# Nanobody substitutions against a peptidoglycan binding-like domain

The target is a bacterial peptidoglycan binding-like domain-containing protein.

Target sequence: MKEDGLAGEVTRAKLNNAYNTRSSAKVNNSWVARLQAACNAQGFSNQTVDGIAGKNTLAGCPTCRIGARGDITKLIQERLNNLGYDCGSVDGIFGGKTETAVKACQEAHELQADGVVGQNTWRVLLGL

Starting nanobody, numbered sequentially rather than by an antibody scheme: QVQLAETGGGLVQPGGARTLSCAASESISSFNKMGWYRQAPGKPRELVAEIYKAGGTQYGDSLKGRFTISRDNAANTVNLQMNNLAPEDTALYYCNAFRVDDDPSDDYWGQGTQVTVSS

The two are predicted to dock like this:
Amino acid sequence: MKEDGLAGEVTRAKLNNAYNTRSSAKVNNSWVARLQAACNAQGFSNQTVDGIAGKNTLAGCPTCRIGARGDITKLIQERLNNLGYDCGSVDGIFGGKTETAVKACQEAHELQADGVVGQNTWRVLLGL
Amino acid sequence: QVQLAETGGGLVQPGGARTLSCAASESISSFNKMGWYRQAPGKPRELVAEIYKAGGTQYGDSLKGRFTISRDNAANTVNLQMNNLAPEDTALYYCNAFRVDDDPSDDYWGQGTQVTVSS
Repeated sequence: MKEDGLAGEVTRAKLNNAYNTRSSAKVNNSWVARLQAACNAQGFSNQTVDGIAGKNTLAGCPTCRIGARGDITKLIQERLNNLGYDCGSVDGIFGGKTETAVKACQEAHELQADGVVGQNTWRVLLGL
Repeated sequence: QVQLAETGGGLVQPGGARTLSCAASESISSFNKMGWYRQAPGKPRELVAEIYKAGGTQYGDSLKGRFTISRDNAANTVNLQMNNLAPEDTALYYCNAFRVDDDPSDDYWGQGTQVTVSS
């Protein structure tokens, strides 16, 4: 059912926000570990895969934008969906839906809404 | 204070090549990544290339393998080799550096060097 009155979608967003609020002060360790491993594997870092987001994790996060594809793009999509910025399917292809979700995330955090996941946007995704 | 200085810009004919260099006031090995961005008039700034301390590189999607970023530790520069230049490559090219040291608030940016490809 498409919920044009938005009661159902608002309720799902509130439930997602409750989960995200509980975990938004602390990013999911498994997601961070997968990101760390992906960044190491692609040559962007040589860091310990400990699931703890910090300076070294941020430093290894590549700039991602429309046209990007791969595991790091999947991880961006997972995190944005988890935060309530709908990317649609997690297909690892940084397309128009992902760009729109990034812009929404950027606006909500008072960043320039350029649709590009750079260092400032990575800080948001990492909970830093 | 970190200072970045770009050189190598200028006028070039279509199909030509150019190397841009970015000199840093500190060792380039102190940065977690460095890169090049460009901005044409009336357009948003876009990533051209970046290189990470661990050696990985990323390139802007529209470059199709024509550009190569590299580090020259002896010269303390990060270089962008640009080949087969076309009018759409005309832009102001900026060097960028990032360091995750104690509480960095922003990236470091150079003033830019203009590359103009004649039409």

All structures and binding outcomes here are computed predictions, and none comes from an experiment.

## 1. A54K

The first mutant, A54K in CDR2, is predicted to impair binding severely. In the starting binder, Ala54 rests against Ser45 in a target loop, whereas the lysine mutant cannot be placed on the target with confidence. A long, charged side chain may be hard to accommodate where a methyl group fits. The starting design remains the running best.

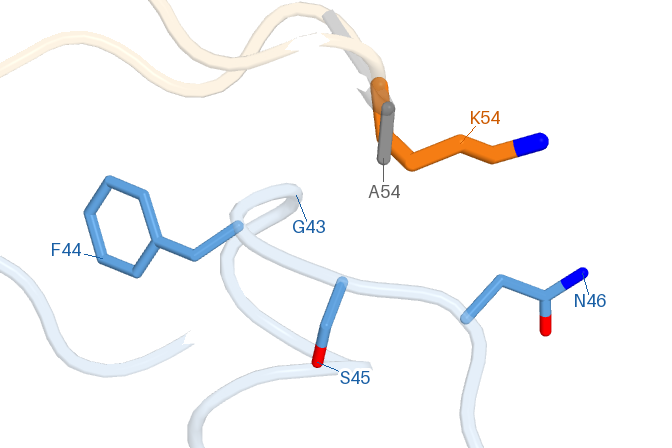
A54K beside target Gly43, Phe44, Ser45 and Asn46, with the old side chain in gray, the new one in orange and target residues in blue. These views use one predicted model apiece and draw its polar contacts as dashes; the text follows the consensus of the predictions, so the two can differ.

## 2. S105R

S105R, in CDR3, leaves predicted affinity about the same. The binder's Ser105 has no lasting contact with the target, and arginine only grazes target Arg123. So marginal an encounter apparently matters little, even between like charges, and the substitution is not kept.

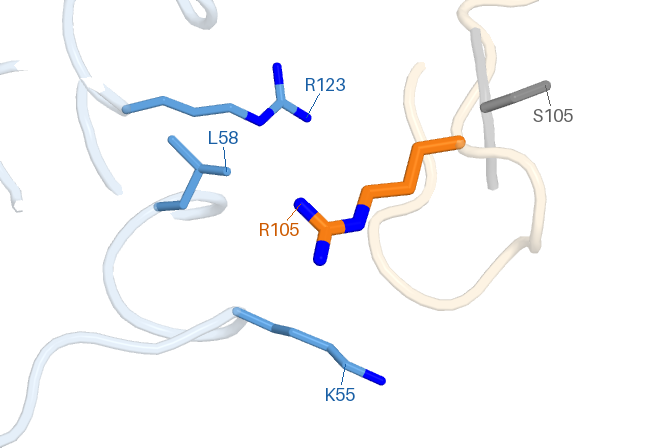
S105R near target Lys55, Leu58 and Arg123, with the old binder superimposed on the new pose.

## 3. A54S

With A54S, the design comes out roughly level in the prediction. Serine lies against target Ser45 just as alanine does, and its hydroxyl gains no hydrogen bond. Set beside the lysine result, this suggests that a small side chain suits this CDR2 position, whether or not it is polar. Ala54 stays.

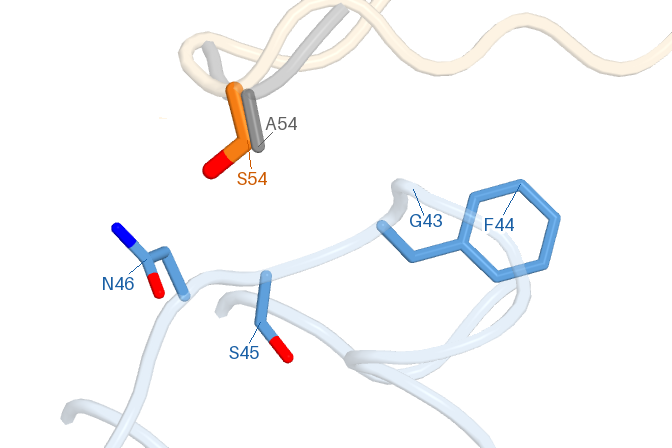
A54S alongside the target stretch from Gly43 to Asn46.

## 4. G56M

The CDR2 substitution G56M is computed to be unfavorable. The backbone of binder Gly56 hydrogen-bonds to the backbone of target Gly43, and with methionine no reliable complex emerges. Glycine, which is retained, probably lets the two main chains approach closely or allows a loop shape that other residues adopt less easily.

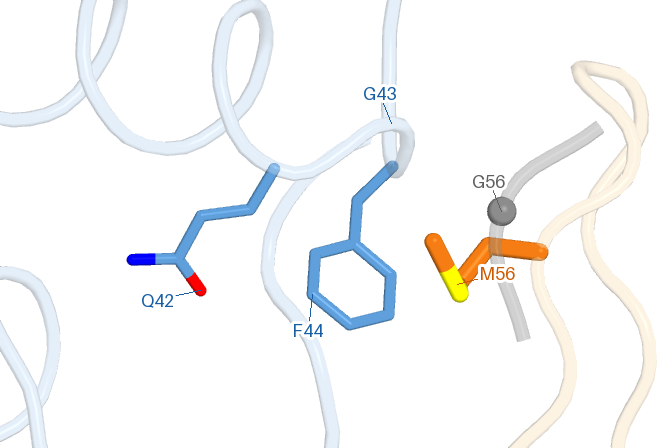
G56M with target Gln42, Gly43 and Phe44.

## 5. Y52R/D107S

Y52R/D107S changes CDR2 and CDR3 together, and predicted affinity is far lower. The binder's Tyr52 lies against target Phe44 and Pro62 and hydrogen-bonds to the backbone of Cys61 and Thr63, while binder Asp107 only brushes target Gln119. The mutant has no dependable placement and is dropped. Putting a charge against two nonpolar rings is a plausible cause, but the effects of the two substitutions are not separated.

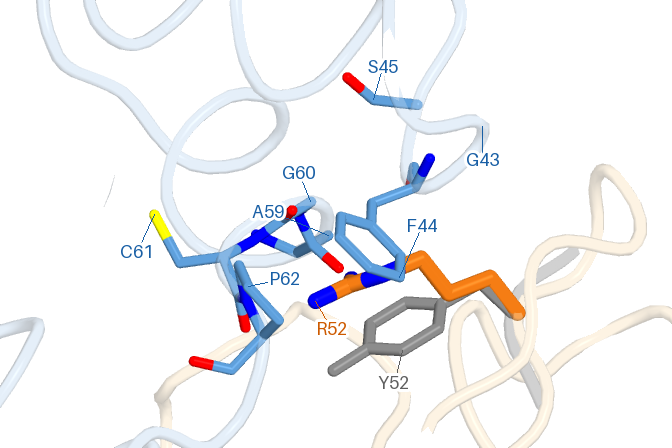
Y52R overlaid on the earlier pose, among target residues including Phe44, Gly60, Cys61 and Pro62.

## 6. K33V/D107S

The calculation strongly disfavors K33V/D107S. In the running best, Lys33 of CDR1 reaches target Gln119, the same residue that binder Asp107 skims. With both shortened, the binding arrangement becomes uncertain. Valine may be too short to replace the lysine contact, although D107S is shared with the previous mutant and could contribute to both results. Neither substitution is kept.

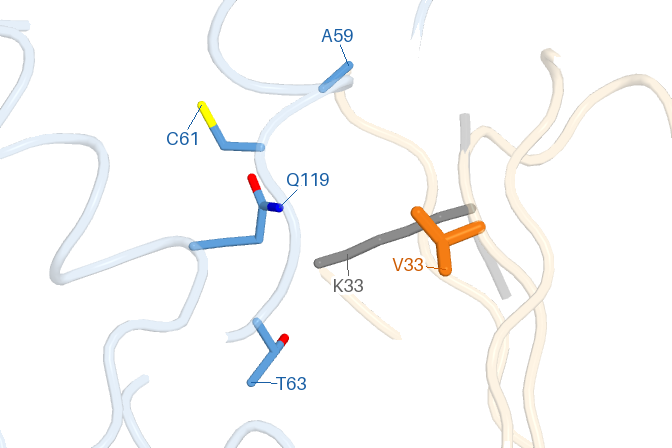
K33V near target Ala59, Cys61, Thr63 and Gln119.

## 7. F98W/S105I

The CDR3 pair F98W/S105I is predicted to improve binding. Binder Phe98 contacts target Ala59 and Gln119, and tryptophan keeps both while also reaching Leu58. At binder position 105, isoleucine makes a glancing contact with target Arg123, where serine had no steady partner.

The larger ring plausibly covers more of the nonpolar helical surface around target Leu58 and Ala59, but neither substitution is tested alone, so the credit belongs to the pair. Both are carried forward in the new running best.

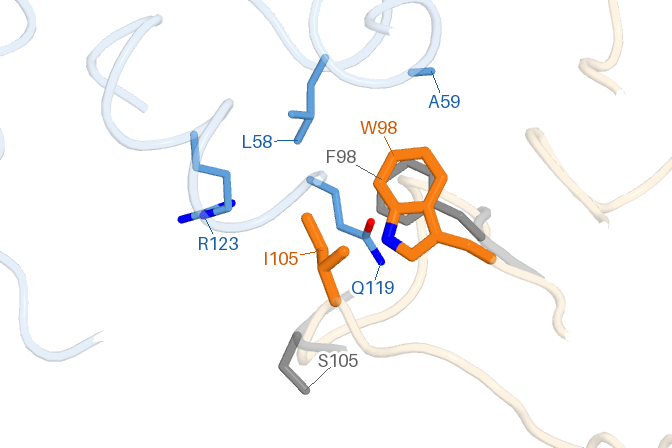
F98W/S105I with target Leu58, Ala59, Gln119 and Arg123.

## 8. Y52L

Y52L comes out far ahead in the prediction. In the running best, Tyr52 of CDR2 sits against target Phe44 and Pro62 and hydrogen-bonds to the backbone of Thr63. Leucine gives up that bond, keeps both nonpolar contacts and adds one with target Gly60. Nearby, binder Glu50 gains close contact with target Thr63.

A compact, branched hydrophobic residue seems to fit this patch better than a long aromatic one, perhaps letting its neighbors settle closer. Shape appears to outweigh the lost hydrogen bond, and Leu52 joins the running best.

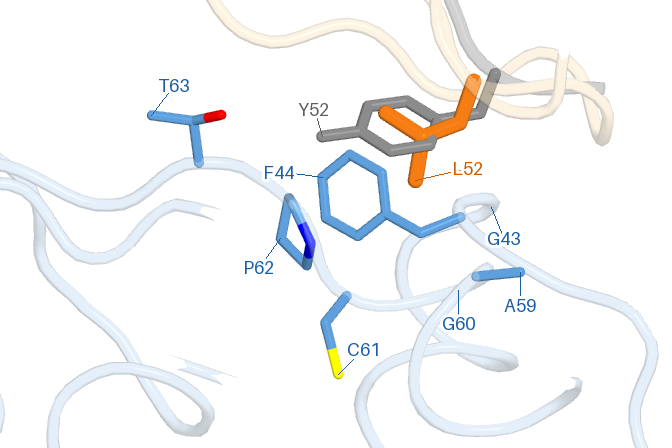
Y52L among target residues including Phe44, Gly60, Pro62 and Thr63.

## 9. G55L/G56L

Predicted affinity is much lower for G55L/G56L. Both CDR2 glycines face target Gly43: Gly55 touches it lightly, and Gly56 makes the main-chain hydrogen bond. The double leucine mutant yields no trustworthy complex and is discarded. As with G56M, added bulk may crowd the target loop or distort the binder's own, though the share due to position 55 is unknown.

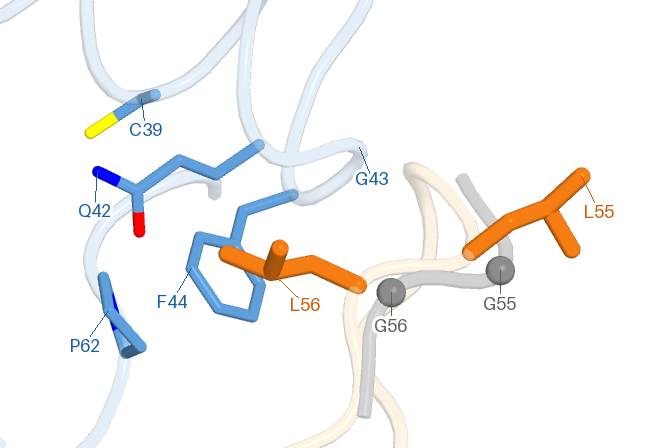
G55L/G56L superimposed on the earlier pose, near target Cys39, Gln42, Gly43, Phe44 and Pro62.

## 10. L52Y/A54N

L52Y/A54N falls far behind in the prediction. Binder Tyr52 recovers its hydrogen bond to the backbone of target Thr63 but lacks leucine's contact with Gly60. Binder Asn54 stays against target Ser45 and adds a hydrogen bond to the backbone of Asn46. Elsewhere, binder Glu50 loses its close packing with target Thr63, and binder Asp107 loses a hydrogen bond that it makes to target Gln119 in the running best.

Undoing Y52L could explain a drop of this size, so the effect of asparagine itself is unclear. The new hydrogen bonds do not rescue the mutant, and Leu52 and Ala54 remain.

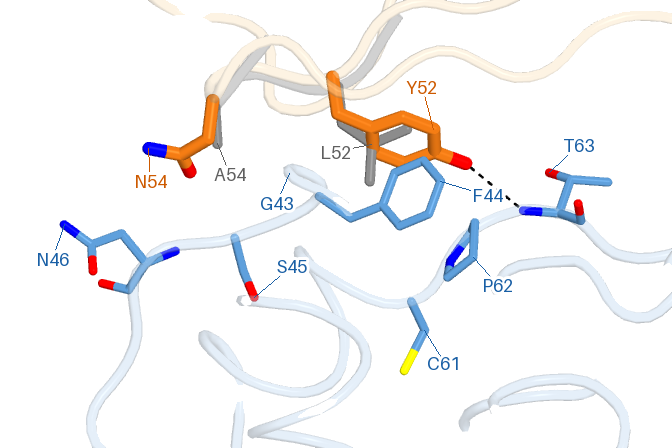
L52Y/A54N with target residues including Phe44, Ser45, Asn46, Pro62 and Thr63.

## 11. E50N

E50N, in CDR2, is computed to be highly unfavorable. The binder's Glu50 presses against target Thr63 and hydrogen-bonds to both its backbone and its side chain. With asparagine, the binder's position on the target is unresolved. The shorter, neutral amide probably cannot match the reach of the carboxylate or its ability to accept hydrogen bonds, and glutamate is kept.

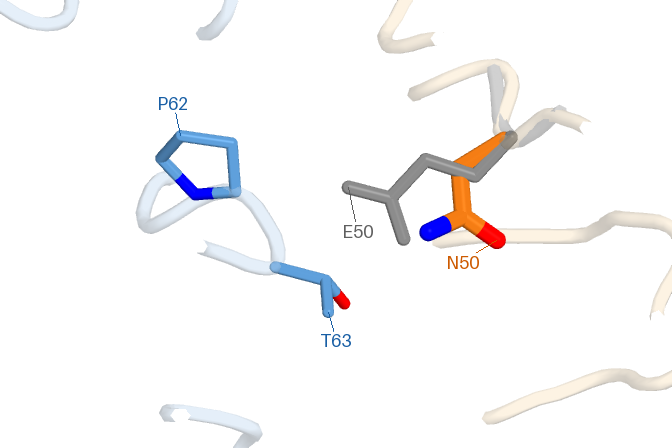
E50N placed on the earlier pose beside target Pro62 and Thr63.

## 12. V100K

The CDR3 mutant V100K is predicted to impair binding greatly. Binder Val100 nestles against Lys55, Leu58 and Ala59 on a target helix, and the mutant finds no convincing fit. Lysine would bring a positive charge onto a largely nonpolar patch, next to the target's own Lys55, which may explain the loss. Val100 stays.

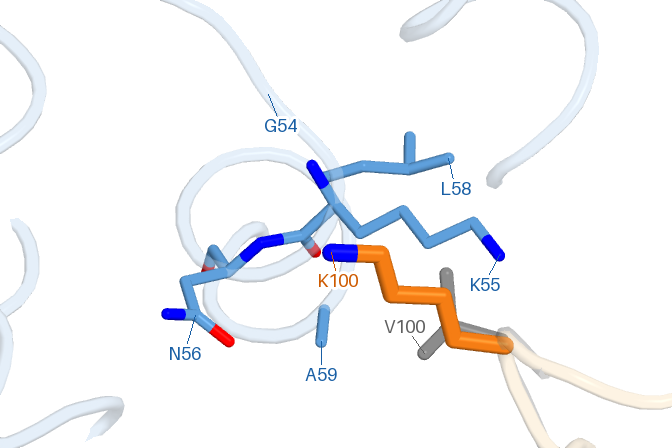
V100K overlaid on the earlier pose, with target Gly54, Lys55, Asn56, Leu58 and Ala59.

## 13. G55F/Q58K

G55F/Q58K, both in CDR2, is heavily disfavored by the calculation. Binder Gln58 lies along target Phe44 and Pro62 and hydrogen-bonds to the backbone of Thr63, while binder Gly55 just reaches target Gly43. The mutant's contacts cannot be assigned reliably. Lysine may fail to reproduce the amide's hydrogen bond, phenylalanine may disturb the glycine-rich loop, or both. The running best is unchanged.

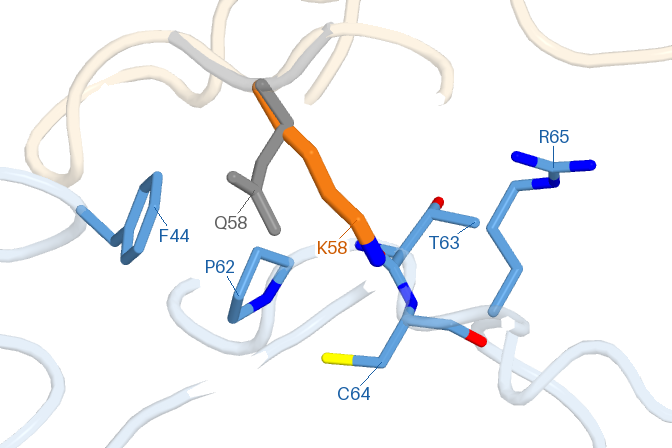
Q58K set onto the earlier pose, near target Phe44, Pro62, Thr63, Cys64 and Arg65.

## 14. N32E

With N32E in CDR1, predicted affinity is sharply lower. Binder Asn32 sits against target Ala59, and the glutamate mutant has no well-defined bound position. Alanine offers nothing to pair with a carboxylate, so the extra length or the cost of burying a charge could be responsible. The substitution is not kept.

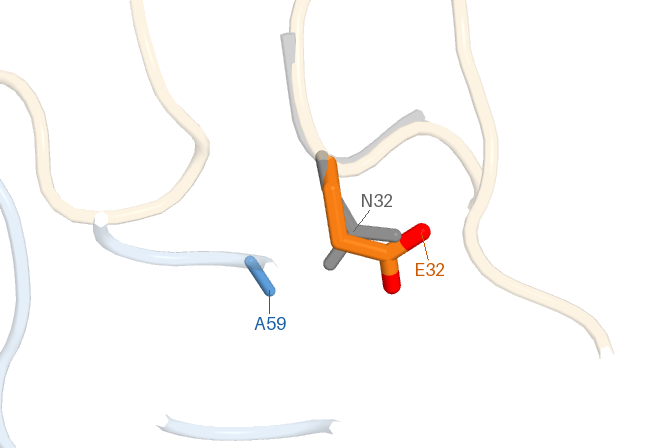
N32E next to target Ala59.

## 15. D107G

D107G is favored by the calculation. Binder Asp107 hydrogen-bonds to target Gln119, whereas glycine has no persistent contact with the target. The gains appear at its CDR3 neighbors: Ile105 now leans on target Asn120, and Asp106 hydrogen-bonds to that same residue. Glycine's backbone freedom may let the loop settle against this target helix, more than repaying the lost bond. This mutant becomes the running best.

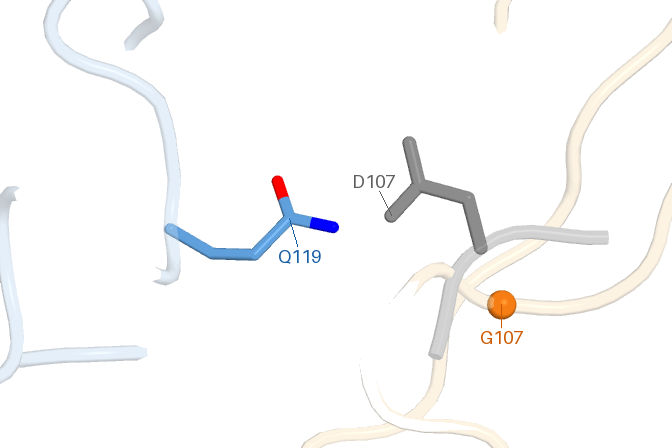
D107G and target Gln119.

## 16. N32Y

N32Y comes out a long way behind in the prediction. Asparagine at this CDR1 position contacts target Ala59, but with tyrosine the complex cannot be modelled confidently. Since a neutral ring and a charged glutamate both fare badly, limited room is a simpler explanation than charge alone. Asn32 is retained.

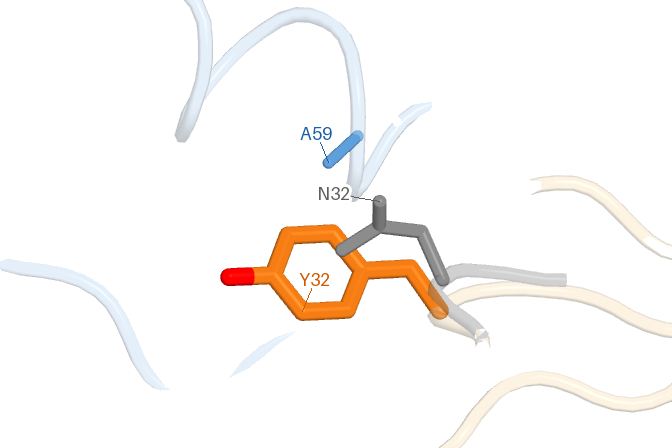
N32Y superimposed on the earlier pose beside target Ala59.

## The overall best design

The best design is mutant 15, which carries Y52L/F98W/S105I/D107G relative to the start. Its predicted affinity is far higher than that of the starting nanobody, and its interface is modelled with confidence.

Final sequence: QVQLAETGGGLVQPGGARTLSCAASESISSFNKMGWYRQAPGKPRELVAEILKAGGTQYGDSLKGRFTISRDNAANTVNLQMNNLAPEDTALYYCNAWRVDDDPIDGYWGQGTQVTVSS

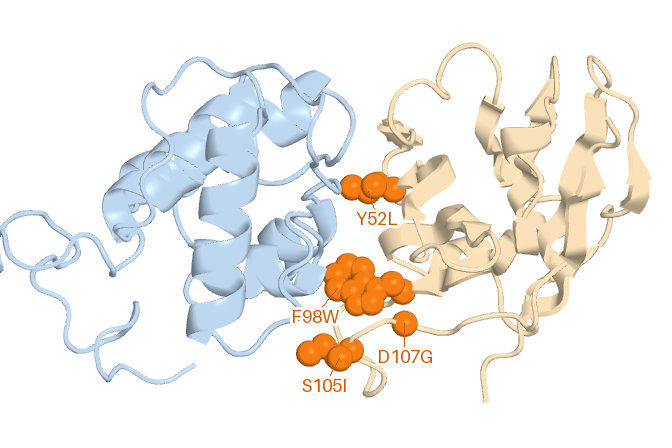
The whole final complex, with the target in pale blue, the binder in pale orange and the side chains that differ from the start as orange spheres.

## What this target wants from a binder

Against the target loops around Phe44, Pro62 and Thr63, the predictions favor a closely fitting CDR2. Leucine at binder position 52 gives the clearest single gain. Glu50 and Gln58 supply hydrogen bonds to target Thr63, which framework Leu47 also touches. Position 54 does well with alanine or serine, and glycine at 56 suits the backbone pairing with target Gly43.

On the target helix bearing Lys55, Leu58 and Ala59, the predictions favor nonpolar cover from binder Trp98 and Val100, with a compact Asn32 alongside. Trp98 is supported only together with Ile105. In the final model, binder Asp101 forms a salt bridge with target Lys55, though no mutant tests it.

At the target helix bearing Gln119, Asn120 and Arg123, the favored design uses hydrogen bonds from binder Lys33 and Asp106, packing from Ile105, and a flexible glycine at 107.

The predictions argue against lysine at binder positions 54 and 100, larger residues at 32, bulk in the Gly55 and Gly56 pair, and a shorter, neutral residue at 50. Arg52, Val33 and Lys58 are also suspect, although each appears only in a double mutant. Overall, the calculations favor close fit over keeping every hydrogen bond: at both 52 and 107, predicted binding improves when one is given up.